Client: Which surface does this 68-residue minibinder cover on its target, the deoxyuridine 5'-triphosphate nucleotidohydrolase of Allacma fusca?

Target: MKVRIALLHPEAHCPTQQYQAAGLDLYSIENKTIFPYGRVTIKTGIAVELPFGTYGQLKERSSMARRGLIVNGGVIDNDYRGEVLVILKNDSYNKVEVKVGTRIGQLLVNPYPHNLEIEVAQELSCTERGDQGFGSSGL

Starting binder: GVQDMTPDEIKALAFRIFRKEEPDLAAKVVSIELAILPDPDNPDGTVYIVHFYDKNDDQIGVVILKGN

In silico complex, binder last:
Amino acid sequence: MKVRIALLHPEAHCPTQQYQAAGLDLYSIENKTIFPYGRVTIKTGIAVELPFGTYGQLKERSSMARRGLIVNGGVIDNDYRGEVLVILKNDSYNKVEVKVGTRIGQLLVNPYPHNLEIEVAQELSCTERGDQGFGSSGL
Amino acid sequence: GVQDMTPDEIKALAFRIFRKEEPDLAAKVVSIELAILPDPDNPDGTVYIVHFYDKNDDQIGVVILKGN
């Protein structure tokens, strides 16, 4: 399987995969400040062509998550050829600085089910779990 | 005080402050978001963080207000 990358900007960096990592690191082409509880959109300067039968999922790296940084959105449809944008929410009281060349997230390449049919049902099938979510004892 | 204001009143106050300090940036604002949070430096206090965004959903300013 091959992920094809177009570099759209002189500062753009090809995604990299750390040894045995599930995702490809994505890099900023911008300097941005993310104020406490603020949100910014950061350009990567790249576009992607994902393998047939896959889609892209943008996620925060674990080190970013520990600092309260969250990727908002992040579904990259297989036919999307625009610039990959990373939306970061700062869910902390600390200002965060992002510089050109900073790793700002990761791209996961996931399979997806083809040819889904959507049906509205009068009833759903019965299961042992039923409608038990949180608080499973039925109390 | 700020704690007696509605969210819309808090946003309006914060925008007046932002416009006074940064009139050129304030002209670009298309959306305003308010977060109401405990004050990390005062356990009985509240912090009101007001963010200003432009047409590209880029953050262009912030005003922080304290209510007590």
């Amino acid at each position: 399987m091959k992920v094809r990358i177009a570099l759209l900007h002189p500062e753009a960096h090809c995604p990299t995969q750390q040894y045995q990592a599930a995702g490809l690191d994505l890099y900023s082409i911008e300097n941005k400040t993310i104020f406490p509880y603020g949100r910014v959109t950061i350009k990567t300067g790249i576009a992607v062509e994902l393998p047939f039968g896959t889609y892209g999922q943008l996620k925060e790296r674990s080190s970013m998550a520990r600092r309260g940084l969250i990727v908002n959105g992040g579904v990259i449809d297989n036919d999307y050829r625009g610039e990959v944008l990373v939306i970061l929410k700062n869910d902390s009281y600390n200002k965060v600085e992002v510089k050109v060349g900073t790793r700002i997230g990761q791209l996961l390449v996931n399979p997806y089910p083809h040819n889904l049919e959507i049906e509205v049902a009068q009833e759903l099938s019965c299961t042992e779990r039923g409608d038990q979510g949180f608080g499973s004892s039925g109390l | 005080g700020v704690q007696d204001m509605t969210p819309d009143e808090i946003k309006a106050l914060a925008f007046r402050i932002f416009r006074k300090e940064e009139p050129d940036l304030a002209a670009k604002v298309v959306s305003i978001e308010l977060a109401i949070l405990p004050d990390p430096d005062n356990p009985d206090g509240t912090v009101y963080i007001v963010h200003f965004y432009d047409k590209n959903d880029d953050q262009i300013g912030v005003v922080i207000l304290k209510g007590n």

Consultant: It covers the target's strands and connecting loop from K32 to T41, along with Y93 in another loop. That surface offers aromatic rings, positive charges and exposed backbone. Every structure here, and every gain, loss or tie, is computed rather than measured.

Client: How does the binder mutation I49->V affect binding?

Consultant: Predicted binding suffers. In the binder's second strand, I49 only grazes target P36 and Y37. Valine is a carbon shorter and may lose that reach, but the variant has no reliable modelled pose to check.

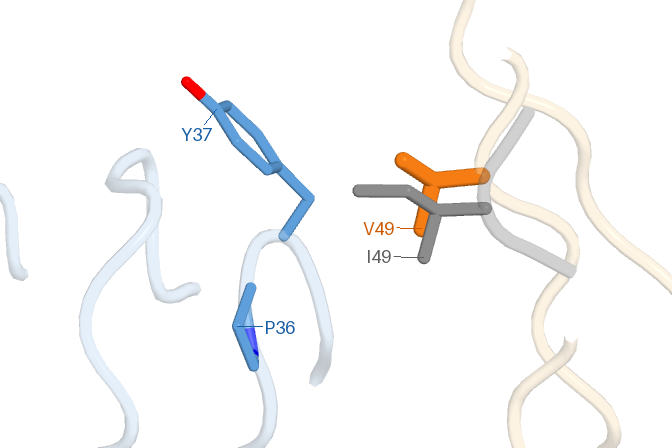
I49->V beside target P36 and Y37, with the old side chain gray, the new one orange and target residues blue. Here and below, any dashes link polar atoms that lie close in one sampled model; the text goes by what most predictions agree on, which may be fewer bonds.

Client: Does D41->A weaken or strengthen binding?

Consultant: Neither, by prediction. This binder loop position makes no lasting target contact as aspartate or alanine, so the starting design remains the incumbent.

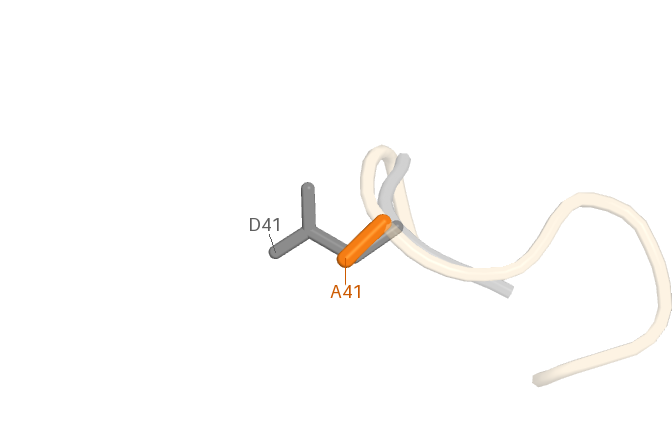
D41->A, with no target residue near enough to draw.

Client: Your verdict on Q59->E: tighter, looser or the same?

Consultant: Looser, as modelled. Q59, in a binder loop, rests against target F35 and hydrogen bonds to its backbone. Glutamate is similar in size but charged and unable to donate a hydrogen bond, which may matter, though the variant's placement is too uncertain to tell.

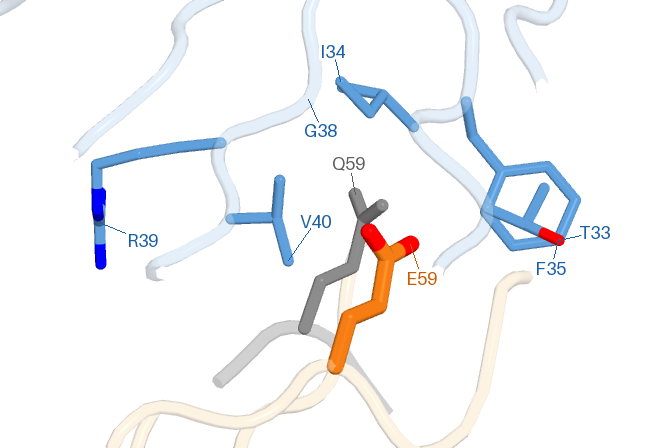
Q59->E with target residues including F35, G38 and R39.

Client: Does the H51->N variant outperform the incumbent?

Consultant: Yes, by a wide predicted margin. In the second strand, H51 hydrogen bonds to the target's P36 backbone and leans on Y37 and G38. Asparagine bonds to the backbone of both P36 and Y37. Elsewhere, binder A35 meets target Y37, binder I49 meets P36, and binder D58 bonds to the T41 backbone. The compact amide seems to allow closer seating, and N51 is carried forward.

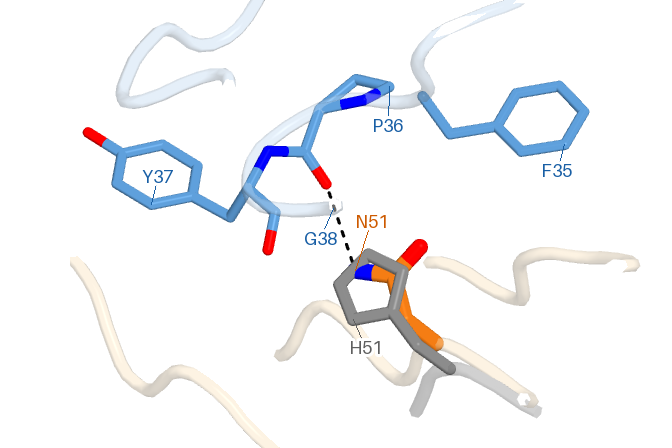
H51->N beside target F35, P36, Y37 and G38.

Client: What is the effect of L37->Y?

Consultant: Computed binding suffers badly. The leucine, in the binder's first strand, lies against target Y37 and Y93, and tyrosine keeps only the former. Binder I49 gains Y93 but loses P36, while binder A35 and Q59 lose target Y37 and I34 respectively. The larger ring probably shifts the fit.

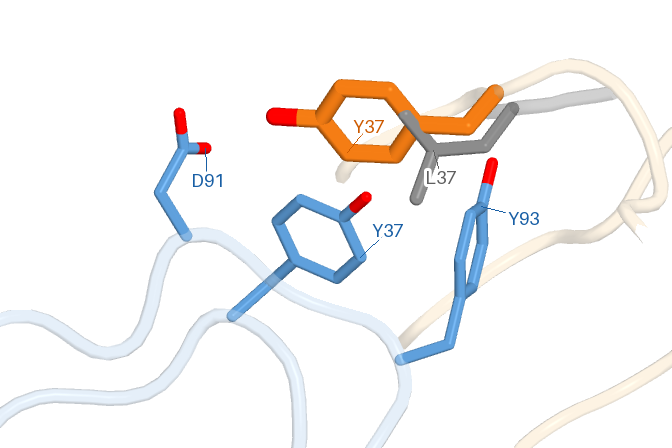
Binder L37->Y near target Y37, D91 and Y93.

Client: Is binding weaker or stronger with Q59->S?

Consultant: Much stronger, the predictions say. In the incumbent, Q59 spreads over target I34, F35, G38, R39 and V40 and bonds to the F35 backbone. Serine trades all that for a backbone-to-backbone hydrogen bond with R39, while binder I49 gains target Y93 and binder D58 gains V40. A shorter side chain plausibly lets the main chains meet. The incumbent now carries N51 and S59.

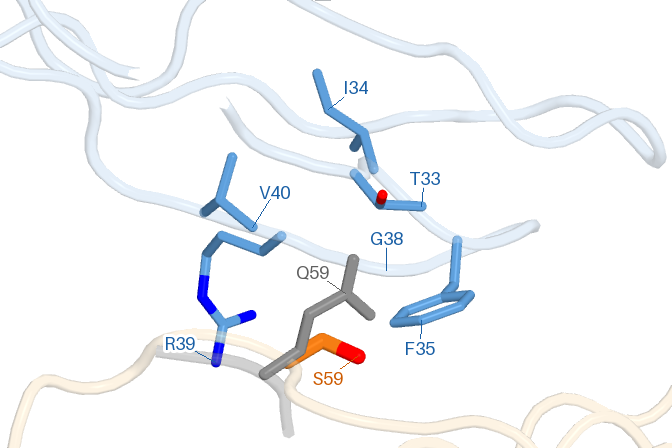
Q59->S with target residues including I34, F35, R39 and V40.

Client: Tighter, looser or the same with I60->V?

Consultant: About the same, as computed. Either residue, in the binder's third strand, merely brushes target F35. The incumbent keeps isoleucine.

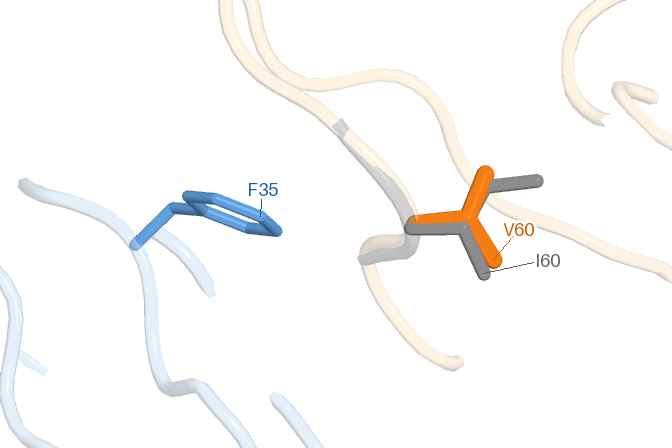
I60->V beside target F35.

Client: Does D58->L beat the incumbent?

Consultant: No, it is predicted to fall far behind. In its binder loop, D58 forms a salt bridge with target K32, touches V40 and hydrogen bonds to the T41 backbone. Leucine lies against K32 and V40 but makes neither polar interaction, which likely explains the drop.

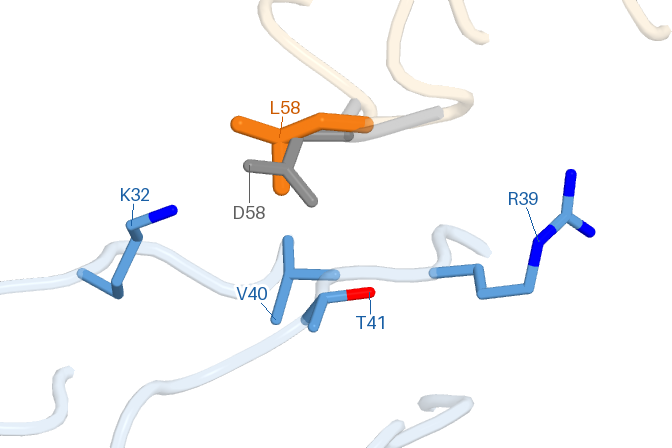
D58->L among target K32, R39, V40 and T41.

Client: How would you characterise D57->E?

Consultant: Predicted binding is essentially unaltered. The loop aspartate forms a salt bridge with target R39, whereas the longer glutamate hardly reaches into contact. That bridge appears dispensable, though D57 stays.

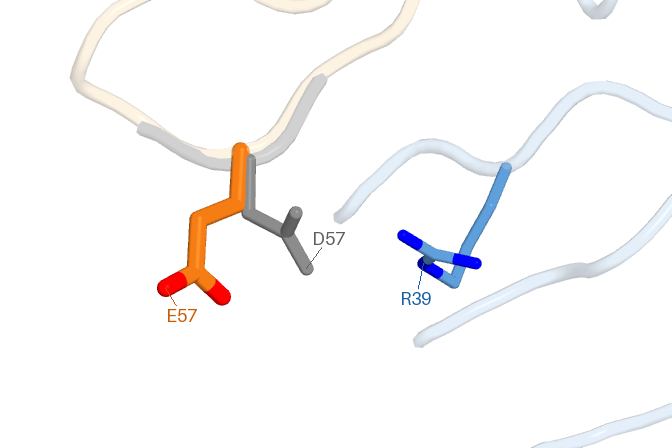
D57->E beside target R39.

Client: Does S59->F weaken or strengthen binding?

Consultant: It sharply weakens modelled binding, and no dependable pose emerges. Serine's backbone pairs with that of target R39, and a phenyl ring presumably cannot fit with the chains so close.

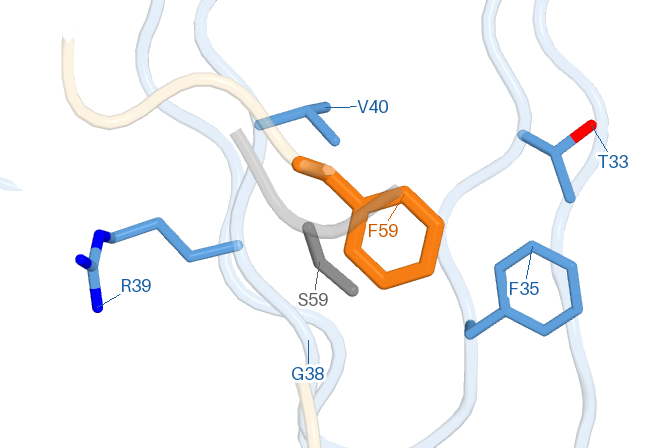
S59->F with target residues including F35, R39 and V40.

Client: And the verdict on N51->Q?

Consultant: Looser, by prediction. Glutamine keeps the hydrogen bonds to the target's P36 and Y37 backbone, and both it and binder S59 now touch G38. However, binder L37 loses target Y93 and binder I49 loses P36. The extra carbon seems to preserve the bonds at their neighbours' expense.

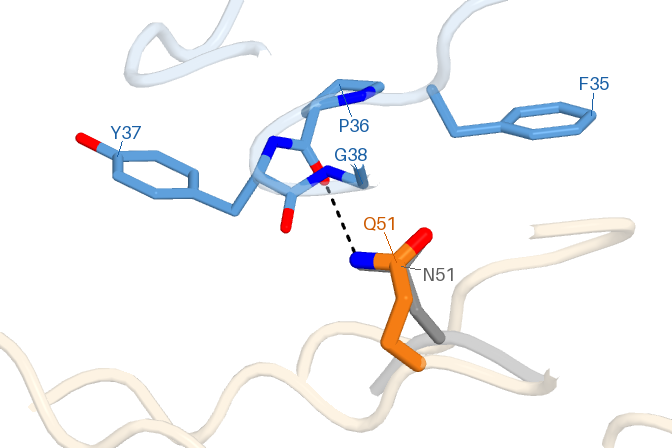
N51->Q beside target F35, P36, Y37 and G38.

Client: Does S59->A outperform the incumbent?

Consultant: No, they are expected to perform alike. Alanine retains the main-chain hydrogen bond with target R39, suggesting that small size matters here and the hydroxyl does not. Serine stays.

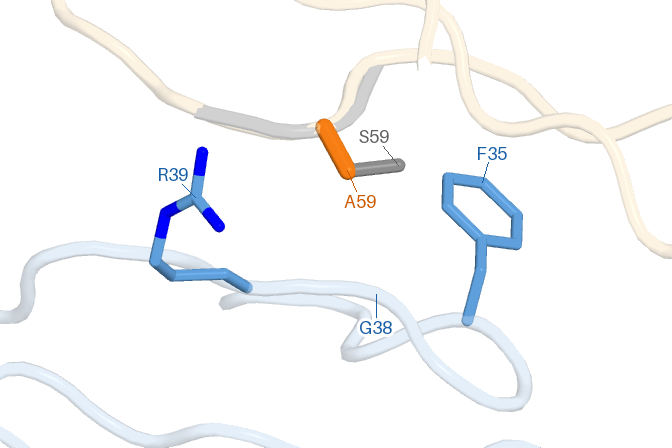
S59->A near target F35, G38 and R39.

Client: What does E33->N do to binding?

Consultant: Computed binding hardly changes. E33, in the binder's first strand, forms a salt bridge with target R39, while asparagine holds no stable contact. This charge pair may be too exposed to water to add much. The incumbent stands.

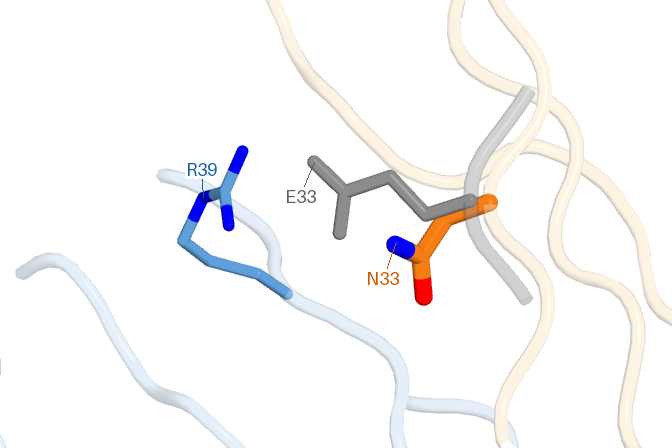
E33->N beside target R39.

Client: Weaker or stronger with S59->Y?

Consultant: Far weaker, as predicted. The model cannot place this variant with confidence. As with phenylalanine, the ring probably obstructs the backbone pairing that serine makes with target R39.

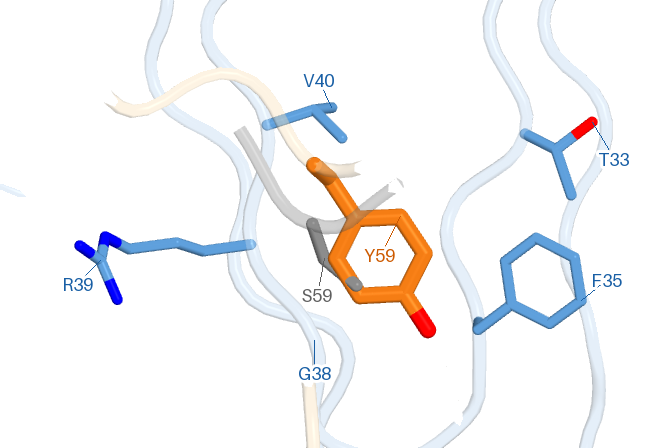
S59->Y with target residues including F35, R39 and V40.

Client: Is T6->S tighter, looser or the same?

Consultant: Much the same, as modelled. Neither residue in this binder loop engages the target consistently, and threonine is kept.

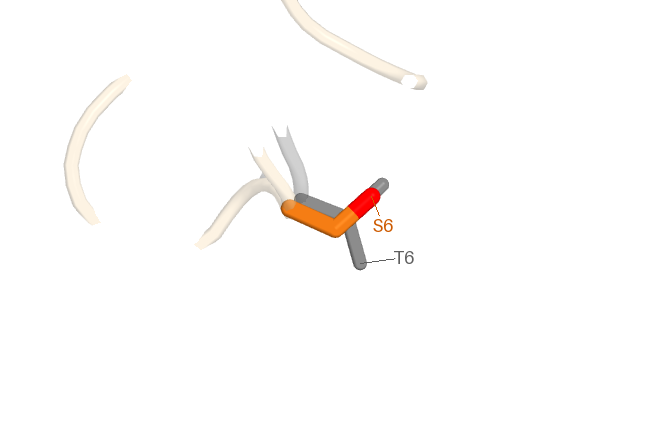
T6->S, with no target residue close enough to show.

Client: Does G61->Y do better than the incumbent?

Consultant: No, they are about level in the predictions. Glycine in the binder's third strand only skims target F35, and tyrosine does no more despite its size. Glycine stays.

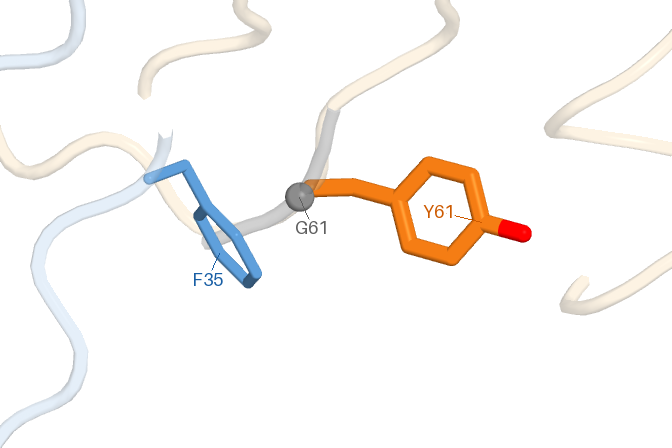
G61->Y beside target F35.

Client: Which design comes out best overall?

Consultant: The one carrying H51->N and Q59->S. It is predicted to bind far better than the start, with a confidently modelled interface.

Final binder: GVQDMTPDEIKALAFRIFRKEEPDLAAKVVSIELAILPDPDNPDGTVYIVNFYDKNDDSIGVVILKGN

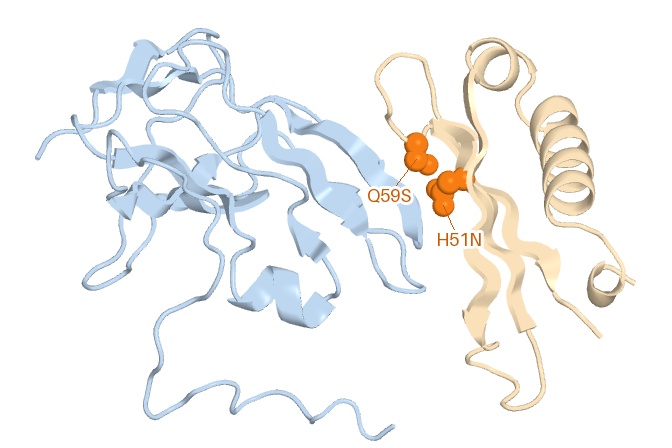
The whole final complex, target pale blue and binder pale orange, with side chains that differ from the start as orange spheres.

Client: So what does this target want from a binder?

Consultant: The predictions favor a close approach to its exposed backbone. That means asparagine at binder position 51, bonding to target P36 and Y37, and serine or alanine at 59, allowing backbone pairing with R39. They also favor aspartate at 58, for target K32 and T41, and the aliphatic binder residues L37 and I49 against the patch formed by target P36, Y37 and Y93.

Binder P38 and P40 also contact target Y93, Y53 contacts R39 and V62 contacts F35, but their importance is untested. The salt bridges from binder 33 and 57 each look optional, and the mutations tried at 6, 41, 60 and 61 make little difference.

The predictions argue against glutamate or aromatic rings at binder 59, longer or bulkier residues at 51, tyrosine at 37, shortening 49 to valine, and swapping the charge at 58 for leucine.